# Fitting a minibinder to adenylylsulfate kinase

How does a small protein grip a surface where oily side chains lie among charged ones? Nonpolar groups benefit from being covered, while charged groups give up their water reluctantly unless a suitable partner replaces it. The site considered here, on an archaeal adenylylsulfate kinase (CysC), poses this problem across several helices and their neighboring loops.

The target sequence: MPFAIWITGLPGSGKSTISKELAKNIGAEILRLDEFRKELVPNPKFTDEERTFIYTKLAEKGAKLSEKKNVIFDATDNLNIGRKKAKQLIKDFFVVQIECPIDICEERENKRTDKAGVQDIYNRARKGEIKIPGLNDKYIKEENPLIIINSDELTPIESAELISNKIRNI

The starting minibinder, 77 residues long: MNEDNKEVVEEFKEFLKKVLSGEFSADSNPLHPDGEEYGGVKFTAETQNKFILERFKDFLSEEDLELAKKALEKLEK

Computed backbone of the complex, before any changes:
């Protein structure tokens, strides 16, 4: 029976890189919130109603896919909307909590070179221009994670291996 | 229209049938039947209808747009 894993953590905590390595290890399709938002909602306005709608639909899509294949959700889910919905819909559903001190998350975001215009999110949040989970917006950590990964202490490959080993021992 | 948009539109058509038949009321929450509010937003039948009309109108037929407006009028009572 396929299973689904939700990887949650702050922006800059390593969710994407860990998700990619884990997908290689377990053979999974990755559902990324940012890509899904762009595909689902043609002109995103980033309102609370839109957030609720998008996370609900993401969980529903992952639930359908998990009937046939392993699924990884790559999304912060700062308000526990998607995880709660996914827990209702998916029998074999697990959450990985990425822990990373916010100062390190900020350093990682500031050093990203692949998209210069997006990279100032922590400074913009401190100015009140945007909201970032764990800084100026609420972040609800997973209450019952399968495993907690300290991404400031592990490489993405090491993190994915620990997660894979935990899954194998269920 | 991609598969995800198509699915939203098809679900919305079924939602409209339930509103117009009286199965859903303004206080119904078809996204969160347990009535839970996440992020301080209650996503009722009315707010869902308004959201789809505002954000997905280019994917709706003229007939479906008219049904959605009738359904919204019923929900706002």
């Amino acid at each position: 029976m396929p299973f689904a894993i939700w990887i949650t953590g702050l922006p800059g905590s390593g969710k994407s890189t860990i998700s990619k390595e884990l997908a290689k290890n377990i053979g999974a399709e990755i559902l990324r919130l940012d890509e899904f938002r762009k595909e689902l909602v043609p002109n995103p306005k980033f309102t609370d109603e839109e957030r609720t709608f998008i996370y609900t639909k993401l969980a529903e899509k992952g639930a359908k896919l998990s009937e046939k294949k392993n699924v990884i959700f790559d999304a912060t889910d700062n308000l526990n909307i998607g995880r709660k919905k996914a827990k209702q819909l998916i029998k074999d559903f697990f959450v990985v909590q990425i822990e990373c001190p916010i100062d390190i998350c900020e350093e990682r975001e500031n050093k990203r070179t692949d998209k210069a215009g997006v990279q100032d999110i922590y400074n913009r949040a401190r100015k009140g221009e945007i909201k970032i989970p764990g800084l100026n917006d609420k972040y609800i950590k997973e209450e019952n994670p399968l495993i907690i990964i300290n991404s400031d202490e592990l490489t993405p490959i090491e993190s994915a291996e620990l997660i894979s080993n935990k899954i194998r021992n269920i | 229209m991609n598969e995800d948009n198509k699915e939203v539109v098809e679900e919305f058509k079924e939602f409209l049938k339930k509103v117009l038949s009286g199965e859903f009321s303004a206080d119904s929450n078809p996204l969160h039947p347990d009535g839970e509010e996440y992020g301080g937003v209650k996503f009722t039948a009315e707010t869902q209808n308004k959201f789809i009309l505002e954000r997905f109108k280019d994917f709706l037929s003229e007939e479906d747009l008219e049904l959605a407006k009738k359904a919204l009028e019923k929900l706002e009572k």

Each variant makes one change to the parent sequence, meaning the best design so far, and is compared with it. All structures and binding effects described here are computed, and would take experiments to confirm.

## p.Phe43Lys

The binder's Phe43, in a loop, rests against target Glu49 and Thr52. With lysine in its place, predicted affinity sinks far below that of the parent sequence, which is retained.

The variant has no reliable bound structure, so its contacts are unknown. Lysine might seem a natural partner for Glu49, but partly burying its charge may cost more than any pairing returns.

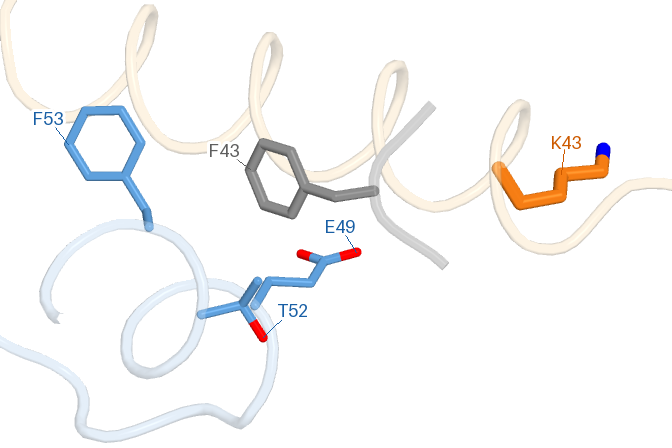
The p.Phe43Lys variant laid onto the parent's pose near target Glu49, Thr52 and Phe53, with the old side chain gray, the new one orange and target residues blue. The close-ups each come from a single predicted structure, whose polar contacts are dashed; the text goes by what most predictions agree on, which may be fewer bonds.

## p.Arg55Met

Arg55, in the binder's second helix, forms a salt bridge with target Glu50, leans on Lys45 and hydrogen-bonds to the backbone of Asn43. Changing it to methionine is predicted to be strongly unfavorable for binding, so arginine stays.

No dependable binding arrangement emerges. Methionine is long and flexible but lacks arginine's charge and hydrogen-bond donors, which probably accounts for the loss.

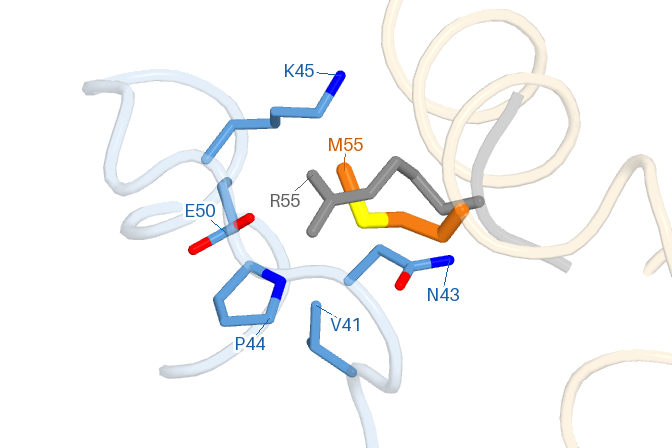
The p.Arg55Met change beside target Val41, Asn43, Pro44, Lys45 and Glu50.

## p.Val41Lys

The binder's Val41 sits in a loop against target Asp48 and Glu49. After a change to lysine, computed affinity turns out far lower, and the variant is dropped.

The complex cannot be modelled with confidence. A compact nonpolar side chain may seat this loop in a way that a long charged one cannot, even beside acidic residues.

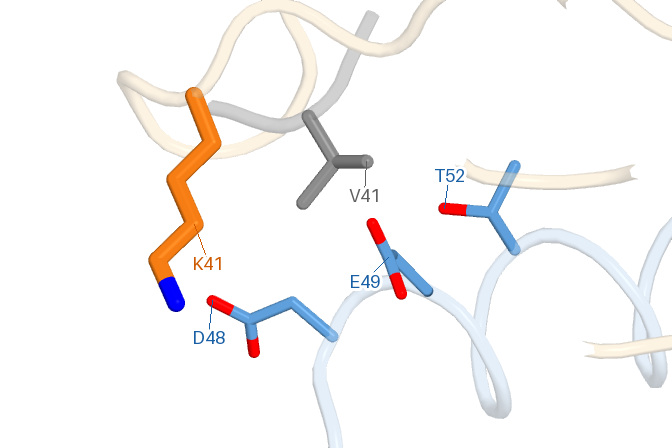
The p.Val41Lys variant laid onto the parent's pose near target Asp48, Glu49 and Thr52.

## p.Asn5Gln

Asn5, in the binder's first helix, hydrogen-bonds to the backbone of target Glu39 and Leu40. The glutamine variant's predicted affinity rises above the parent's, and it becomes the new parent sequence.

Gln5 keeps those hydrogen bonds and also nestles against Leu40, while binder Arg55 loses its bond to the backbone of target Asn43. Glutamine's extra methylene plausibly adds packing without sacrificing the amide, and it generally suits a helix better than asparagine does.

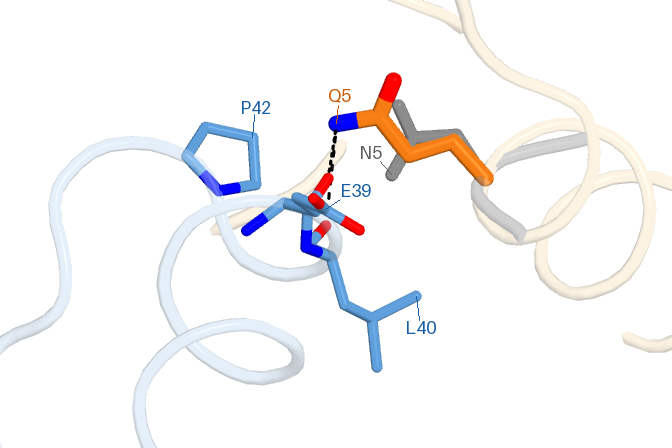
The p.Asn5Gln change beside target Glu39, Leu40 and Pro42.

## p.Glu37Gln

Glu37 lies in a binder loop and makes no lasting contact with the target. Replacing it with glutamine is expected to be neutral for binding, so the parent sequence stands.

Gln37 does not engage the target either, which suggests that this charge matters little to the interface.

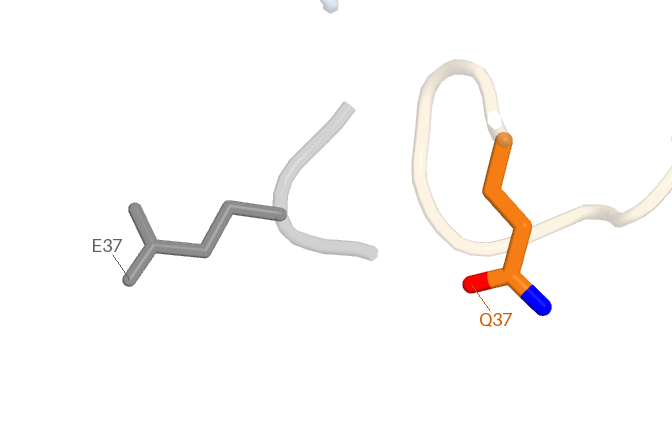
The p.Glu37Gln change, with the parent laid onto the new pose and no target residue close enough to draw.

## p.Tyr38Leu

In the parent sequence, loop residue Tyr38 lies against target Lys84. Modelled affinity following a change to leucine turns out about the same, and tyrosine is kept.

Leu38 touches target Thr52 and Ile81 as well as Lys84. The ring and hydroxyl therefore seem dispensable, although reaching more neighbors brings no evident advantage.

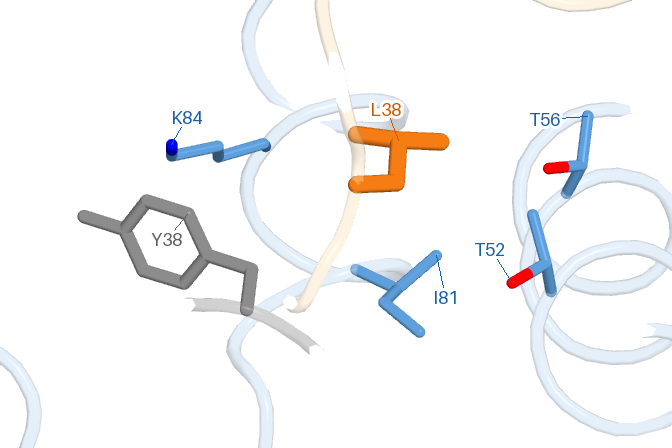
The p.Tyr38Leu change near target Thr52, Thr56, Ile81 and Lys84, with the parent laid onto the new pose.

## p.Phe51Tyr

Phe51, in the binder's second helix, contacts target Glu49, Glu50 and Phe53. With tyrosine here, predicted affinity falls below the parent's, and the change is set aside.

Tyr51 hydrogen-bonds to Glu50 and still presses against Glu50 and Phe53, but leaves Glu49. Elsewhere, binder Glu36 gains a salt bridge to target Lys84, binder Arg55 regains its bond to target Asn43, and binder Val41 loses touch with target Asp48. The new polar contacts may fail to repay the cost of stripping water from the hydroxyl and disturbing the packing.

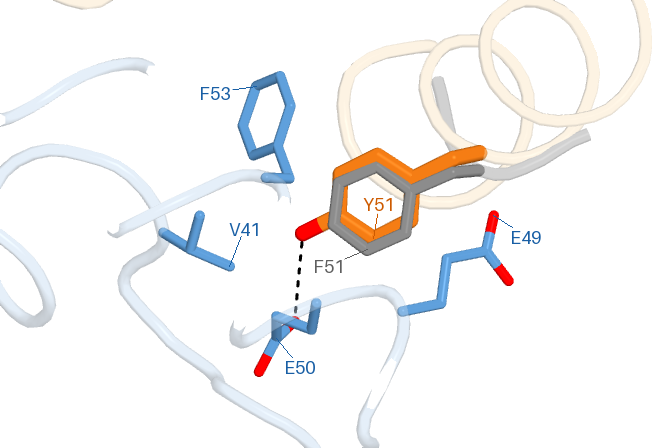
The p.Phe51Tyr change beside target Val41, Glu49, Glu50 and Phe53.

## p.Arg55Met in the Gln5 background

With Gln5 in the binder, Arg55 still pairs with target Glu50 and rests on Lys45. Methionine is predicted to be strongly unfavorable for binding in this background too, and is not adopted.

This time contacts can be read: Met55 touches target Val41, while the salt bridge and the Lys45 contact are gone. Because this parent already lacks the Asn43 bond, the charge pair looks like the more important part of arginine's contribution.

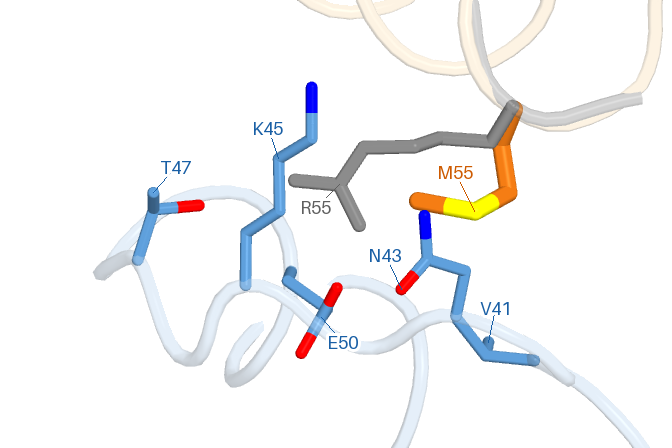
The p.Arg55Met change beside target Val41, Asn43, Lys45, Thr47 and Glu50.

## p.Phe43Ser

Here the binder's Phe43, which lies on target Glu49 and Thr52, becomes serine. Computed affinity turns out essentially unchanged, and the parent sequence keeps phenylalanine.

Ser43 has no persistent target contact, while binder Glu36 gains a salt bridge with target Lys84 that may compensate. Since the ring can be spared, the earlier lysine result probably reflects what lysine introduces, though the two variants have different parents.

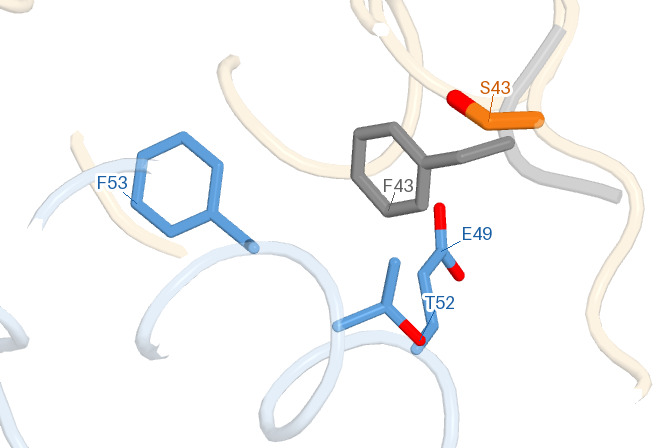
The p.Phe43Ser change beside target Glu49, Thr52 and Phe53.

## p.Asp34Val

Asp34, in a binder loop, only grazes target Gln88. The valine variant's expected affinity stays level with the parent's, so aspartate remains.

Val34 finds no regular partner on the target. There is apparently little to lose here, and no oily surface within valine's reach.

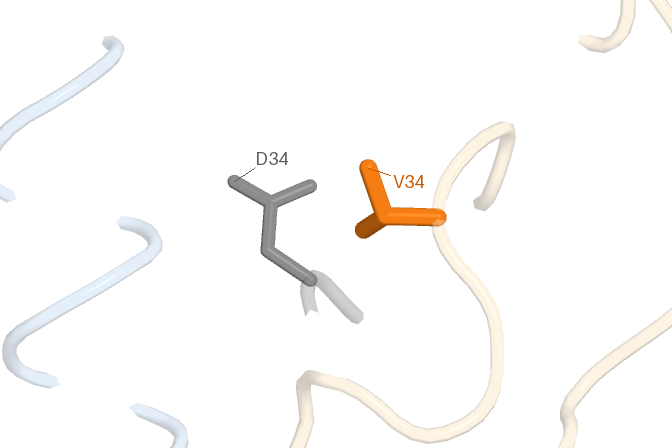
The p.Asp34Val change, with the parent laid onto the new pose and no target residue near enough to show.

## p.Phe51Leu

The binder's Phe51, set against target Glu49, Glu50 and Phe53, now becomes leucine. The change is predicted to be favorable for binding, and it joins Gln5 in the parent sequence.

Leu51 keeps the contacts with Glu50 and Phe53 and releases Glu49. Binder His32 now reaches target Lys85, and binder Arg55 reaches target Val41. A smaller nonpolar side chain may let the surfaces settle together more closely, which would also fit the setback with bulkier tyrosine.

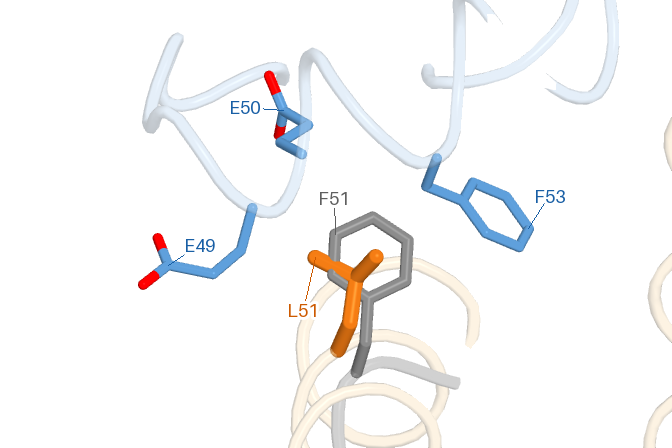
The p.Phe51Leu change beside target Glu49, Glu50 and Phe53.

## p.Phe56Tyr

Phe56, in the binder's second helix, sits among target Leu40, Val41 and Phe53. Modelled affinity following a change to tyrosine turns out lower, so phenylalanine stays.

Tyr56 hydrogen-bonds to the Leu40 backbone and touches Pro42 and Phe53, giving up the packing against Leu40 and Val41. Binder Asp34 also meets target Lys84 and forms a salt bridge. The hydroxyl probably draws the ring out of a snug nonpolar position, at a cost the new bonds do not cover.

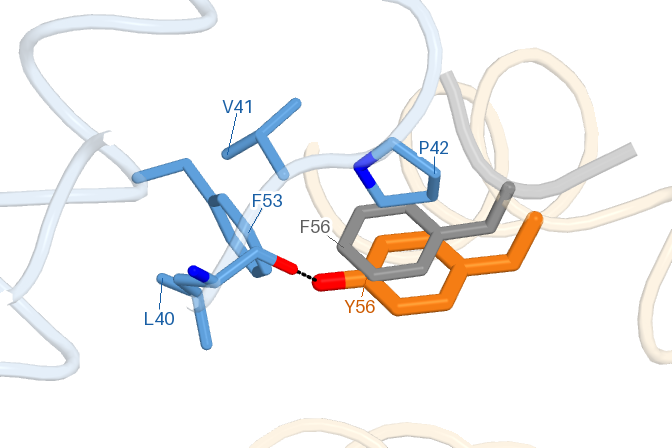
The p.Phe56Tyr change beside target Leu40, Val41, Pro42 and Phe53.

## p.Glu11Gln

Glu11, in the binder's first helix, forms a salt bridge with target Lys57 but also lies near the like charge of target Glu60. With glutamine here, predicted affinity holds level with the parent's, and the change is not carried forward.

Gln11 hydrogen-bonds to Lys57. Removing the charge weakens an attraction and relieves a repulsion, and the two effects plausibly cancel.

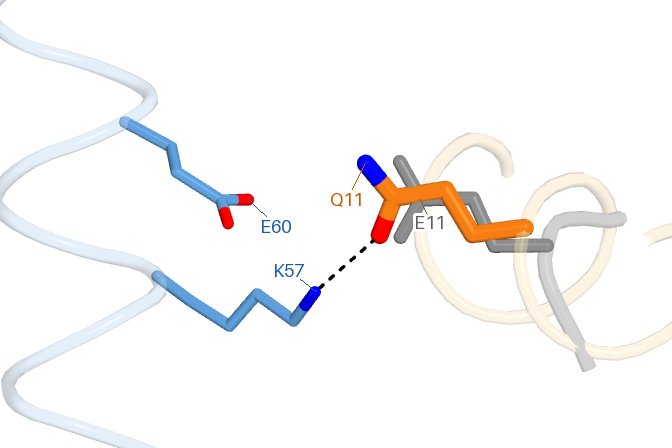
The p.Glu11Gln change beside target Lys57 and Glu60.

## p.Leu65Ile

Leu65 belongs to the binder's third helix and has no sustained contact with the target. Its replacement by isoleucine is computed to be strongly unfavorable for binding, and leucine is retained.

No trustworthy complex results, and interface contacts do not explain why. Isoleucine branches closer to the backbone, so it might disturb the binder's own fold.

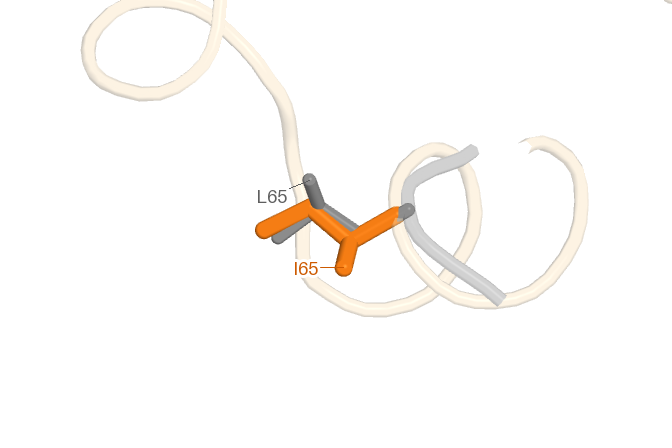
The p.Leu65Ile variant laid onto the parent's pose, with no target residue close enough to draw.

## p.Val8Ser

Val8, in the binder's first helix, touches target Phe53. The serine variant's predicted affinity drops far below that of the parent sequence, which stands.

The variant cannot be placed reliably on the target. Serine is smaller and polar, so it likely leaves a gap in the nonpolar cover around Phe53, and it may also weaken the helix's packing within the binder.

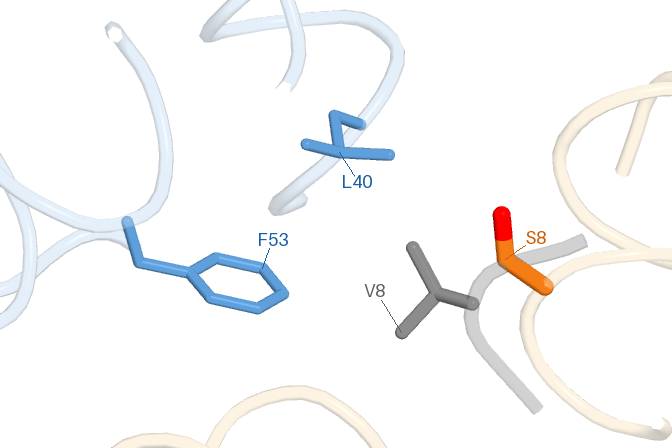
The p.Val8Ser variant laid onto the parent's pose near target Leu40 and Phe53.

## p.Leu51Ile

Leu51, in the binder's second helix, rests against target Glu50 and Phe53. With isoleucine in its place, expected affinity sinks below the parent's, so leucine stays.

Ile51 keeps Phe53 but trades Glu50 for Glu49. The two side chains are isomers, so shape is the likely cause: branching next to the backbone may suit both the helix and this surface less well.

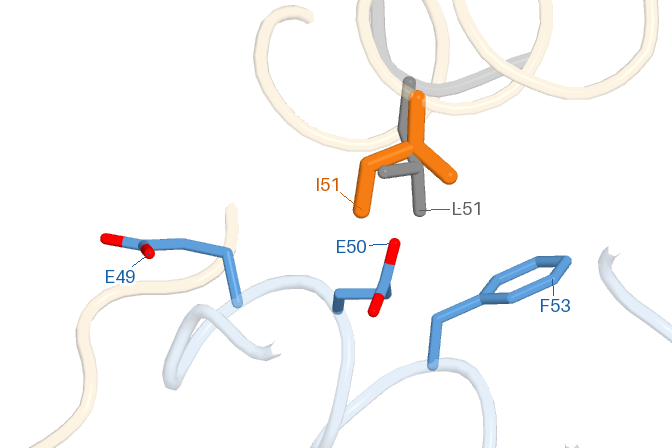
The p.Leu51Ile change beside target Glu49, Glu50 and Phe53.

## The design with p.Asn5Gln and p.Phe51Leu

The best design overall carries p.Asn5Gln and p.Phe51Leu. It is predicted to bind far better than the starting minibinder, and its interface is modelled with confidence.

Its sequence: MNEDQKEVVEEFKEFLKKVLSGEFSADSNPLHPDGEEYGGVKFTAETQNKLILERFKDFLSEEDLELAKKALEKLEK

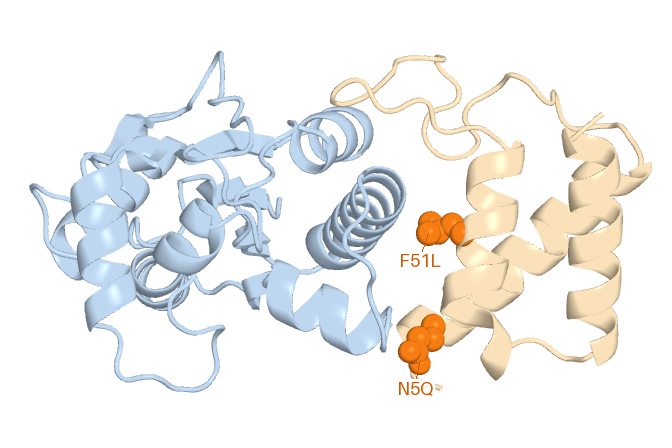
The whole final complex, with the target pale blue, the binder pale orange and the side chains from p.Asn5Gln and p.Phe51Leu as orange spheres.

## What this target wants from a binder

The predictions favor a close nonpolar fit around target Phe53 and nearby Leu40 and Val41. On the binder, that means valine over serine at position 8, phenylalanine over tyrosine at 56, and leucine over either ring or isoleucine at 51. Binder Leu31 and Ile52 also touch Phe53, though neither is varied here.

Around this center, the predictions favor binder Arg55 paired with target Glu50, and binder Gln5 bonding to the backbone of target Glu39 and Leu40 while packing against Leu40. Binder positions 11, 34, 37 and 38 each tolerate the one change tried, and position 43 accepts serine.

The computed results argue against lysine at binder positions 41 and 43, despite the acidic surface nearby, and against trading nonpolar packing for a hydroxyl's hydrogen bond at 51 or 56. They also favor keeping binder Leu65, where even a conservative change away from the interface carries a large predicted cost.